Side-chain swaps in a minibinder against a TetR family transcriptional regulator

Target sequence: MDDRNTKNGARSVLTEAESRAPRADATRNRDQLLAVATRVFASGDTEPSMRAIAREAGVGIATLYRHFPTRESLVDAVYRSQVVRLTTGARELLDQLPPAVAMRRWMDLFGDWIATKNGMLDTLLAMIETGEIAHDQTRIELLAAITTILDAGRAVDDLRRDVTAEDIAASLVGIFTVAPKPQREALASRLLDLLMDGLRPPVRR

Starting minibinder, 79 residues: SEERKDYVDRILNATLQALQEAARRAGGDQAAWRRALSEILFDFLLQFSNLPEVLREGEEAGNPHFFEVKRLFEEALRD

Backbone model:
């Protein structure tokens, strides 16, 4: 389907709608569409169409394209919002929870991100091919978030000192490779619990 | 299928292009090259949780990008 031709045919309608909506209302509507899209990407077995996303959001396809002119722009927004959630989530959890508990809860955020990303792999591949998304971006953000929690846990003897952020990241990638749908499967939760048992300080002998 | 073969080829090609750029940036520095190799493979494992299956399928199909990635690995592990 040629999305450019569809957008061109709807240009006058989109322009009229844009001139009628307050900026504050348009921002809330965009965030609501983004939240729906994130959920739809996370829940399906195949990458959903723009029409499927509009249907789930209860809006016309023209409304969705007004906010996200291309599939790539929607995927980029979802991807970036999820990376922000991972990075800011580490600090937010530490503000409210002991570090080991924060780490375990952060692993749930990571699992949510994996589920979302797995629903948009085709578009992500295309974006990596064009340079729109750098291949190292998620690794850098992931390691920074893990390091933040790990350092806090070491400072209060809540997490072991002899495991690196890289070890934890590799373990998470392994777990979600074998349990890629953590929202549907108990296996991921059990493996994350086992990993957390291994991250606690060793018992003195 | 042809769609699956295209998907496998595209992931392998993207991985290879990242490795080739890293090799150019390393400029003969073996330690920098080995570090970049490890990071790029981790990046692609993180982005594509099915990368181990993609590598296996590429090998089985005789995909040229797979064999170039393999060659770069073998050179990095030498010594």
């Amino acid at each position: 389907m040629d999305d450019r031709n569809t957008k061109n045919g709807a240009r006058s309608v989109l322009t009229e709608a844009e001139s009628r909506a307050p900026r504050a209302d348009a921002t809330r509507n965009r965030d609501q569409l983004l939240a729906v899209a994130t959920r739809v990407f996370a829940s399906g077995d195949t990458e959903p169409s723009m029409r499927a996303i509009a249907r789930e959001a209860g809006v016309g396809i023209a409304t969705l394209y007004r906010h996200f002119p291309t599939r790539e722009s929607l995927v980029d927004a979802v991807y970036r919002s999820q990376v922000v959630r991972l990075t800011t989530g580490a600090r937010e959890l530490l503000d409210q929870l002991p570090p080991a508990v924060a780490m375990r809860r952060w692993m749930d955020l990571f699992g949510d991100w994996i589920a979302t990303k797995n629903g948009m792999l085709d578009t992500l591949l295309a974006m990596i091919e064009t340079g729109e998304i750098a291949h190292d971006q998620t690794r850098i953000e992931l390691l920074a978030a893990i390091t933040t929690i790990l350092d806090a846990g070491r400072a209060v003897d809540d997490l072991r000192r002899d495991v690196t952020a890289e070890d934890i990241a590799a373990s998470l990638v392994g777990i979600f490779t074998v349990a890629p749908k953590p929202q549907r499967e108990a296996l991921a939760s059990r493996l994350l619990d086992l990993l957390m048992d291994g991250l606690r300080p060793p018992v003195r002998r | 299928s042809e769609e699956r073969k295209d998907y496998v080829d595209r992931i392998l090609n993207a991985t290879l292009q990242a490795l080739q750029e890293a090799a150019r940036r390393a400029g003969g520095d073996q330690a920098a090259w080995r570090r970049a190799l490890s990071e790029i493979l981790f990046d692609f494992l993180l982005q594509f949780s099915n990368l181990p299956e993609v590598l296996r399928e590429g090998e089985e199909a005789g995909n040229p990008h797979f064999f170039e990635v393999k060659r770069l690995f073998e050179e990095a592990l030498r010594d």

The site on the regulator is mostly helical, mixing nonpolar residues such as Trp113, Leu125, Ile128 and Val173 with polar ones such as Glu129, His135 and Arg139. The binder meets it with helix 1, helix 2 and the loop that follows. All structures and binding outcomes here are computed, and none has been checked by experiment. Each candidate is compared with the parent sequence, meaning the best design up to that point.

1. What does Q47L, in binder helix 2, do to the interface? Prediction: Computed binding goes up sharply. Gln47 hydrogen-bonds to target Tyr79 and touches Ile128, whereas Leu47 rests against target His135 and keeps the backbone hydrogen bond to Lys117. Binder Ser49 also gains a hydrogen bond to target Lys117. A medium-sized nonpolar side chain probably suits this spot because it is cheaper to bury than an amide. Q47L is carried forward.

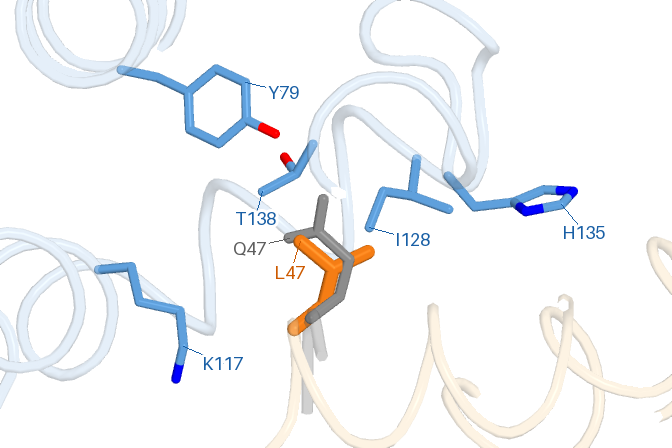
Q47L beside target Tyr79, Lys117, Ile128 and His135, with the old side chain gray, the new one orange and target residues blue. Each close-up shows one of several predicted models, with close polar atoms joined by dashes; a bond that most other predictions lack is treated as absent in the text.

2. How does the binder fare with A14V in helix 1 and L37A in helix 2? Prediction: The modelled interface improves. Ala14 only grazes target Ile128, while the larger Val14 settles against both Ile128 and Glu129. Binder position 37 has no lasting target contact either way. Better filling by valine is the likelier explanation, although neither swap is tested alone. Both join the parent sequence.

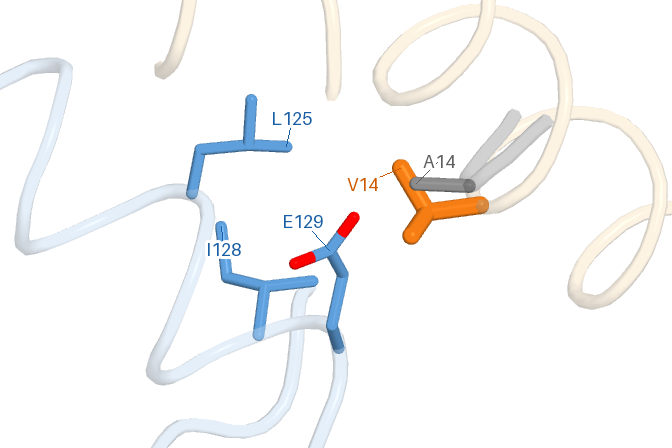
A14V with target Leu125, Ile128 and Glu129.

3. What follows from R10Y in helix 1? Prediction: Computed binding goes down steeply. Arg10 lies along target Leu125 and forms a salt bridge with Glu129. Tyrosine cannot supply that positive charge, which may explain the drop, but the candidate cannot be placed reliably on the target, so its contacts are unknown. Arg10 stays.

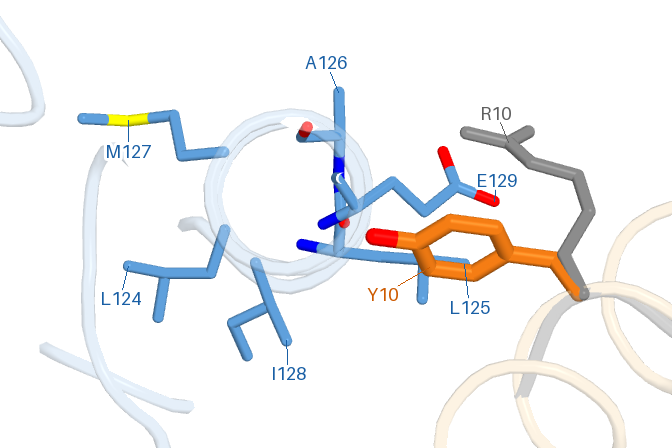
R10Y overlaid on the parent's pose, near target Leu125, Ile128 and Glu129.

4. What happens with D43S in helix 2 and F48L in the loop? Prediction: The modelled interface deteriorates badly. Asp43 hydrogen-bonds to target His135, touches Asp136 and forms a salt bridge with Arg139; Ser43 offers only a hydrogen bond to Arg139. Phe48 covers target Leu125 and Ile128, while Leu48 merely brushes Leu121 and Leu125. Either the lost polar network or the thinner packing could be responsible, and neither swap is kept.

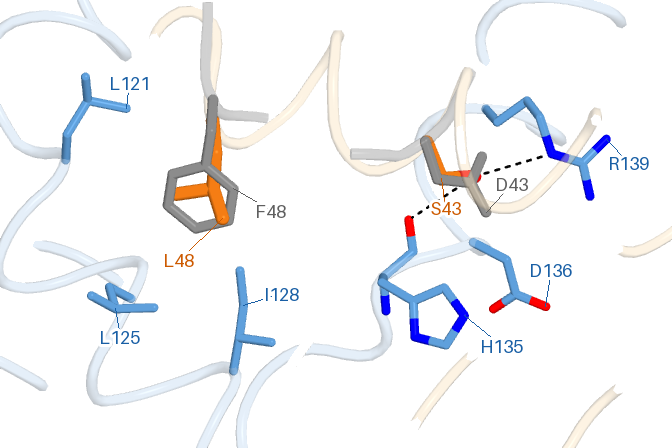
D43S and F48L among target Leu125, Ile128, His135 and Arg139.

5. How do V14A in helix 1 and E39L in helix 2 affect the design? Prediction: The pair is predicted to diminish binding. Ala14 gives up valine's hold on target Ile128 and Glu129, and Leu39 touches target Arg139 without glutamate's salt bridge. New contacts elsewhere, with target Ala170, Val173 and Thr177, apparently do not compensate. This candidate alone cannot separate the two losses, and the parent sequence stands.

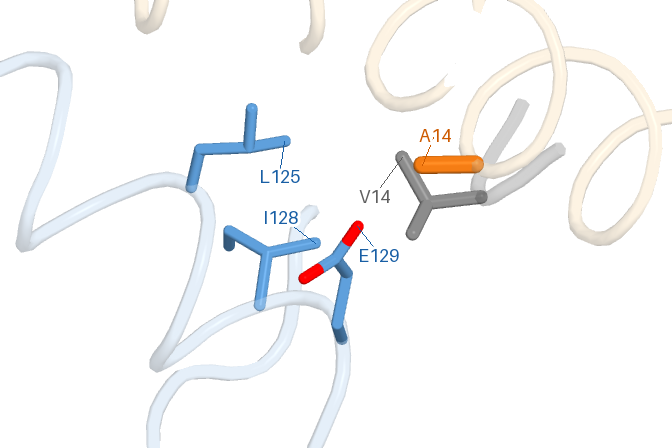
V14A facing target Leu125, Ile128 and Glu129.

6. What comes of V8T in helix 1 together with E39N in helix 2? Prediction: Computed binding holds roughly level. Neither Val8 nor Thr8 makes a steady contact with the target. Asn39 remains against target Arg139 but, being uncharged, loses the salt bridge, which suggests that this charge pair contributes little. Neither swap is adopted.

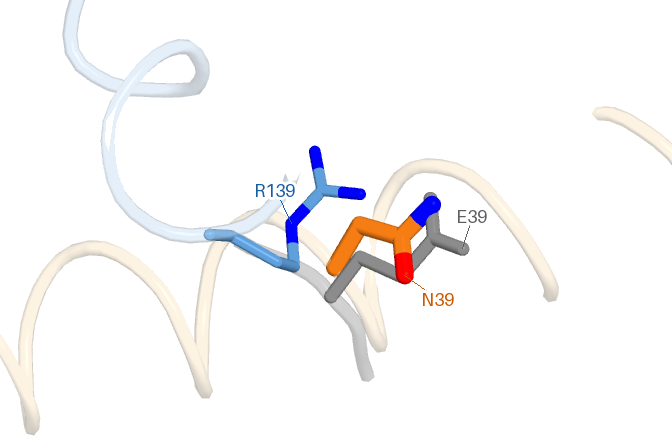
E39N next to target Arg139.

7. What does E39N do by itself? Prediction: The modelled interface is about as good as before. Again the salt bridge to target Arg139 gives way to simple contact, while binder Leu45 and Pro52 pick up target Val173 and Thr177, respectively. The bridge looks dispensable, which points toward V14A in candidate 5 without clearing Leu39. The parent sequence keeps Glu39.

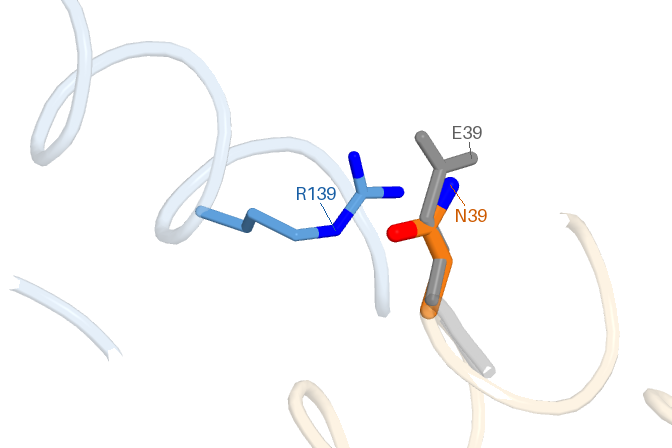
The single swap E39N with target Arg139.

8. How does the design respond to E39V and F42Y, both in helix 2? Prediction: Computed binding goes down by a wide margin. In the parent sequence, Glu39 pairs with target Arg139, and Phe42 nestles among target Arg139, Leu142, Ala169 and Val173. The candidate has no dependable pose to inspect. Since binder position 39 tolerates losing its charge, a tyrosine hydroxyl in largely nonpolar surroundings is a plausible cause, though valine may contribute. Both swaps are discarded.

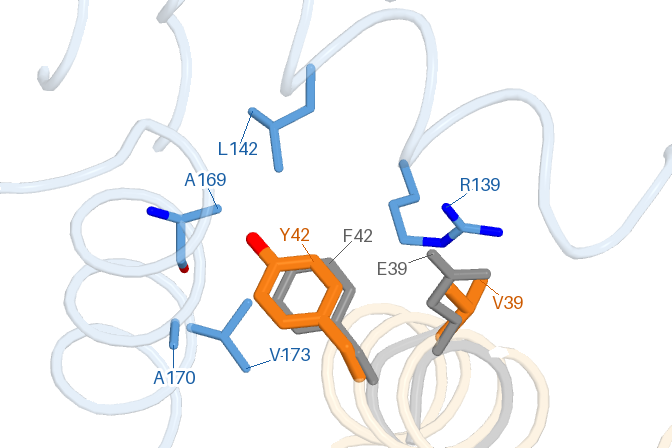
F42Y and E39V overlaid on the parent's pose, with target Arg139, Leu142, Ala169 and Val173.

9. What is the effect of I11L in helix 1 with I40V in helix 2? Prediction: Together they are predicted to boost binding. Leu11 meets target Leu125 as isoleucine does, and Val40, like Ile40, only skims target His135. The gains appear elsewhere: binder Leu47 reaches target Tyr79 and Leu124, and binder Phe48 also reaches Leu124. The helices may seat more snugly, but neither swap can take sole credit. Both are carried forward.

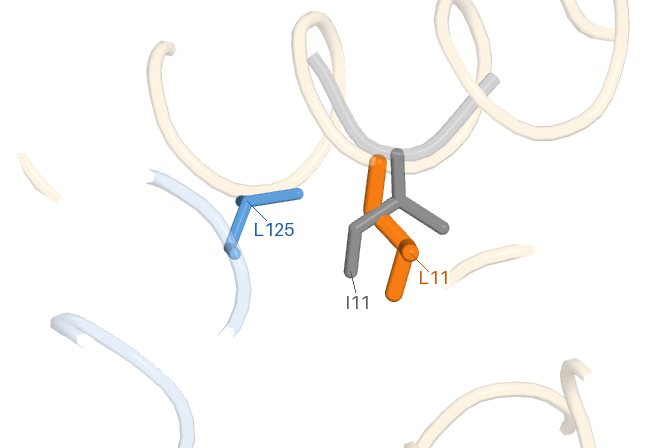
I11L against target Leu125.

10. What do L11W and V14Y do in helix 1? Prediction: The modelled interface deteriorates severely. Trp11 still touches target Leu125, and Tyr14 retains valine's partners, target Leu125, Ile128 and Glu129. However, binder Arg10, Ala18 and Leu47 lose their respective contacts with target Leu125, His135 and Tyr79. One or both bulky rings probably prop the binder away from the surface. The parent sequence is retained.

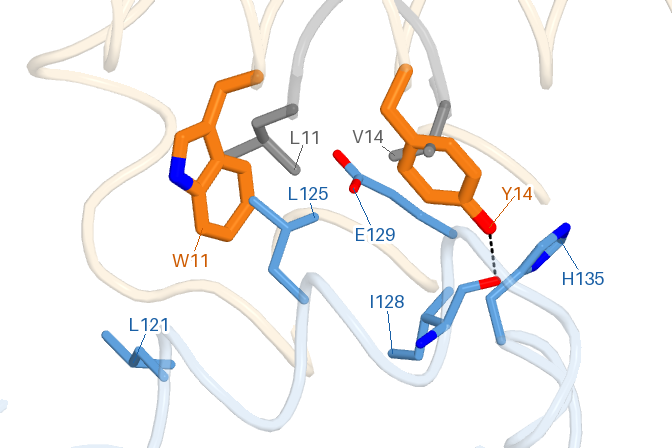
V14Y and L11W near target Leu125, Ile128, Glu129 and His135.

11. Where do A18G in helix 1 and E39R in helix 2 leave the design? Prediction: Computed binding is essentially unchanged. Without alanine's methyl group, Gly18 scarcely reaches target His135. Arg39 still touches target Arg139, but a salt bridge becomes a meeting of like charges. Flexible side chains and surrounding water may soften the repulsion. Neither swap is taken up.

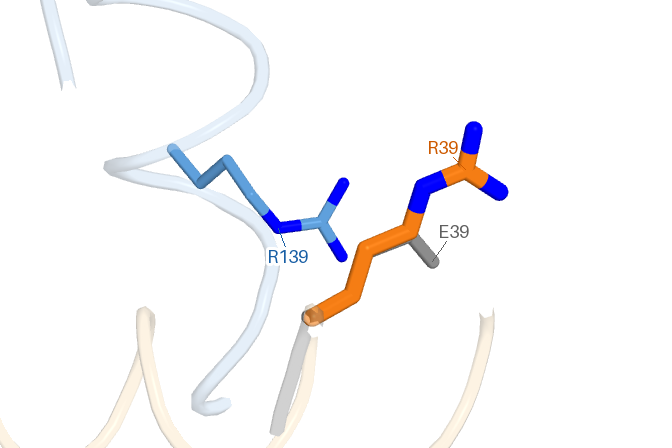
E39R alongside target Arg139.

12. What results from S49G in the binder's loop? Prediction: The modelled interface neither improves nor deteriorates appreciably. Ser49 hydrogen-bonds to target Asn118 in the current parent sequence, while Gly49 has only glancing contact with target Lys117, Asn118 and Thr177. The bond seems to add little, perhaps because water can replace it. Ser49 remains.

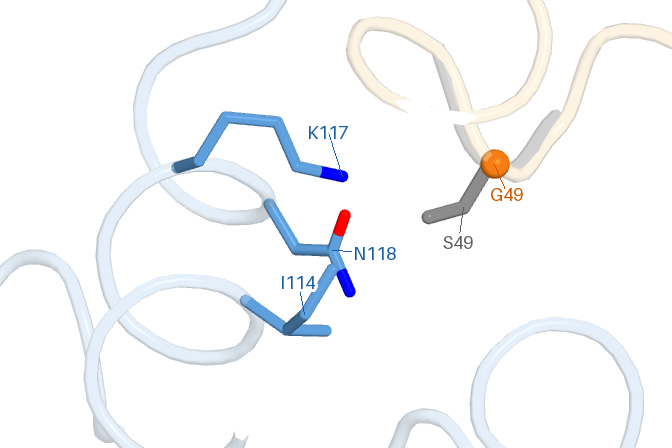
S49G with target Ile114, Lys117 and Asn118.

13. How does S49P fare at the same position? Prediction: Computed binding stays about where it is. Pro49 lacks serine's bond to target Asn118 and lightly brushes Lys117, Asn118, Phe176 and Thr177. The loop appears to accept rigid proline as readily as flexible glycine. The swap is not kept.

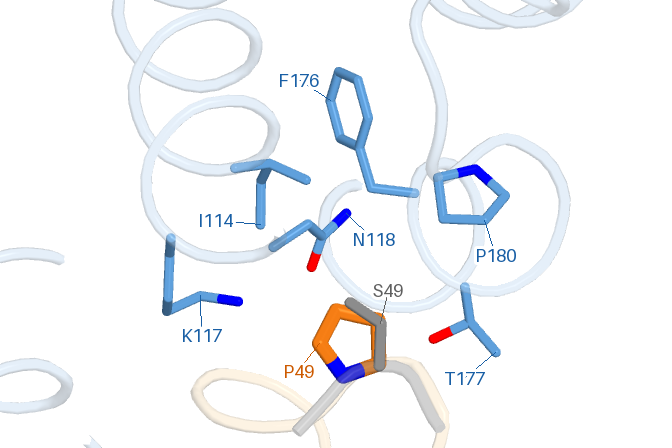
S49P near target Lys117, Asn118, Phe176 and Thr177.

14. What does the loop swap S49Q bring? Prediction: No clear shift in binding is predicted. Gln49 trades the hydrogen bond to target Asn118 for contact with Ile114. Meanwhile, binder Val14 slips off target Ile128, and binder Leu46 loses its backbone hydrogen bond to target Lys117. These changes may cancel or may each be minor. The parent sequence stands.

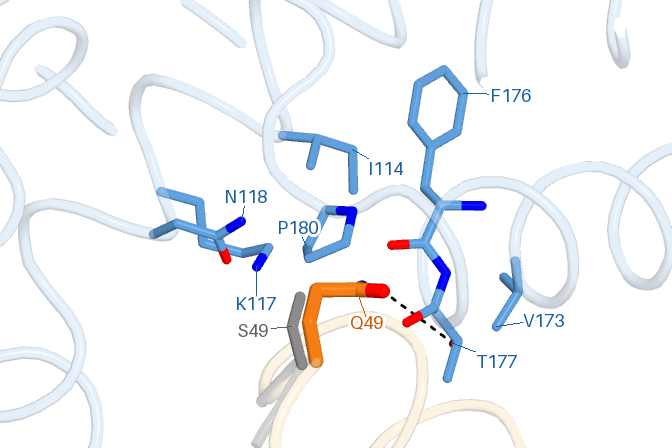
S49Q beside target Ile114, Lys117 and Asn118.

15. What happens when helix 2 carries F42V? Prediction: The modelled interface holds about steady. Phe42 spans target Arg139, Ala169, Ala170 and Val173, of which Val42 keeps only Arg139. Binder Leu45 gains target Val173, and binder Leu46 exchanges target Thr138 for Arg139. Neighbors may thus cover for a smaller nonpolar residue, whereas the added hydroxyl in candidate 8 could be harder to accommodate. Phe42 stays.

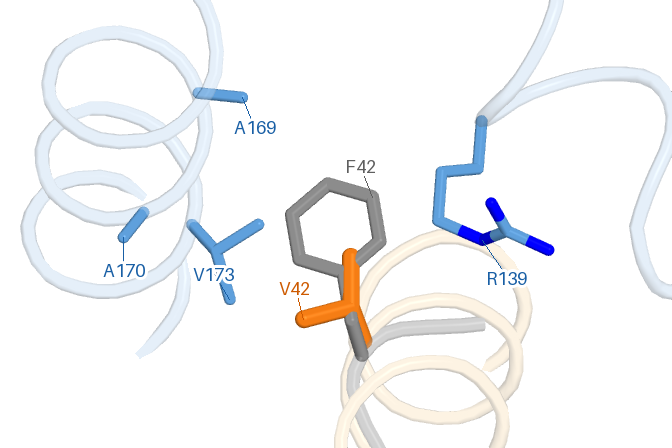
F42V with target Arg139, Ala169, Ala170 and Val173.

16. How do Y7I in helix 1 and L47W in helix 2 play out? Prediction: Computed binding goes down. Ile7 touches target Leu125, as Tyr7 does. Trp47 keeps leucine's partners, adds packing against target Lys117, Ile128 and Ile133, and hydrogen-bonds to the His135 backbone. Yet binder Val14 loses target Ile128, and binder Phe48 loses target Leu124. The large ring may displace its neighbors, though a cost from Y7I cannot be excluded. Both swaps are dropped.

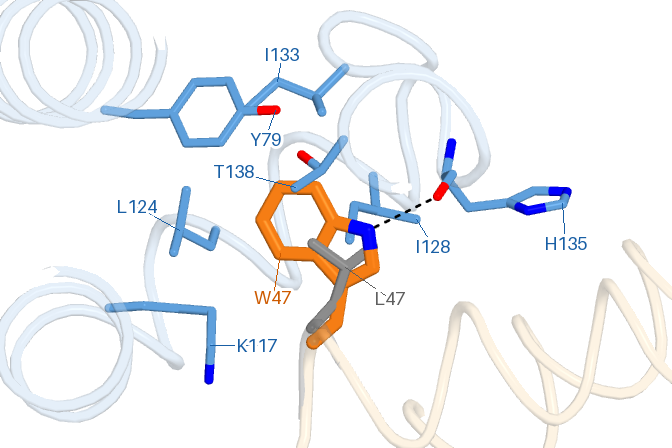
L47W among target Tyr79, Lys117, Leu124, Ile128, Ile133 and His135.

17. What is the effect of K5A, near the start of helix 1? Prediction: Expected binding is much the same. Neither Lys5 nor Ala5 steadily engages the target, so removing the charge presumably leaves the interface undisturbed. The parent sequence keeps Lys5.

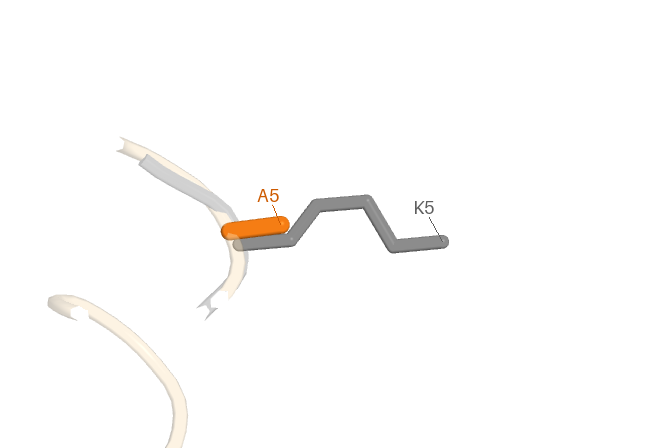
K5A, with no target residue near enough to draw.

18. What do T15L and Q20E, both in helix 1, do together? Prediction: Computed binding hardly moves. Neither position has a lasting target contact before or after, so the added nonpolar bulk and negative charge find no partner. Binder Leu47 loses touch with target Leu124, at no evident cost. Neither swap is adopted.

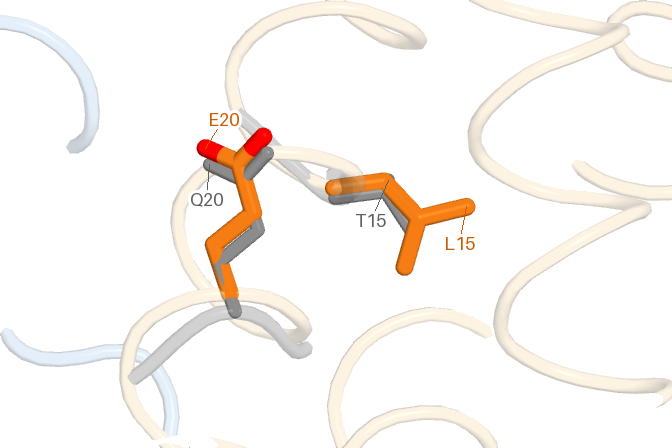
T15L and Q20E, with no target residue close enough to show.

The best design overall is candidate 9, which carries I11L, A14V, L37A, I40V and Q47L. Its interface is modelled with confidence, and its computed binding is far above that of the start.

Final sequence: SEERKDYVDRLLNVTLQALQEAARRAGGDQAAWRRAASEVLFDFLLLFSNLPEVLREGEEAGNPHFFEVKRLFEEALRD

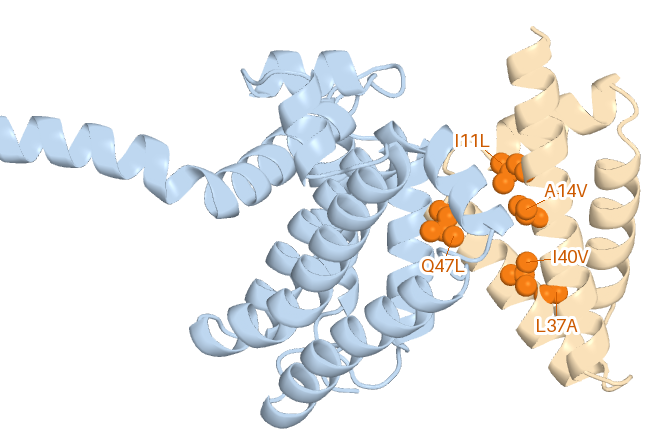
The final complex, with the target pale blue, the binder pale orange and side chains that differ from the start as orange spheres.

Against this target, the predictions favor nonpolar side chains of moderate size around target Tyr79, Leu124, Leu125 and Ile128. Leucine at binder position 47 has the clearest support, while Leu11 and Val14 each arrive as part of a favorable pair. Binder Leu46, never varied, sits against target Phe110, Trp113 and Leu142. The predictions also favor keeping binder Arg10 opposite target Glu129 and, on the evidence of a joint swap, binder Asp43 at target His135 and Arg139 along with aromatic Phe48 in the binder's loop.

There is more freedom at binder positions 39 and 49 and at the noncontacting positions 5, 8, 15 and 20, while position 42 accepts phenylalanine or valine. The predictions disfavor tyrosine at binder position 10 and, judging only from paired swaps, large aromatic rings at 11, 14 and 47, alanine at 14 and tyrosine at 42. Overall, they favor side chains that fill their own space while leaving their neighbors seated on the target.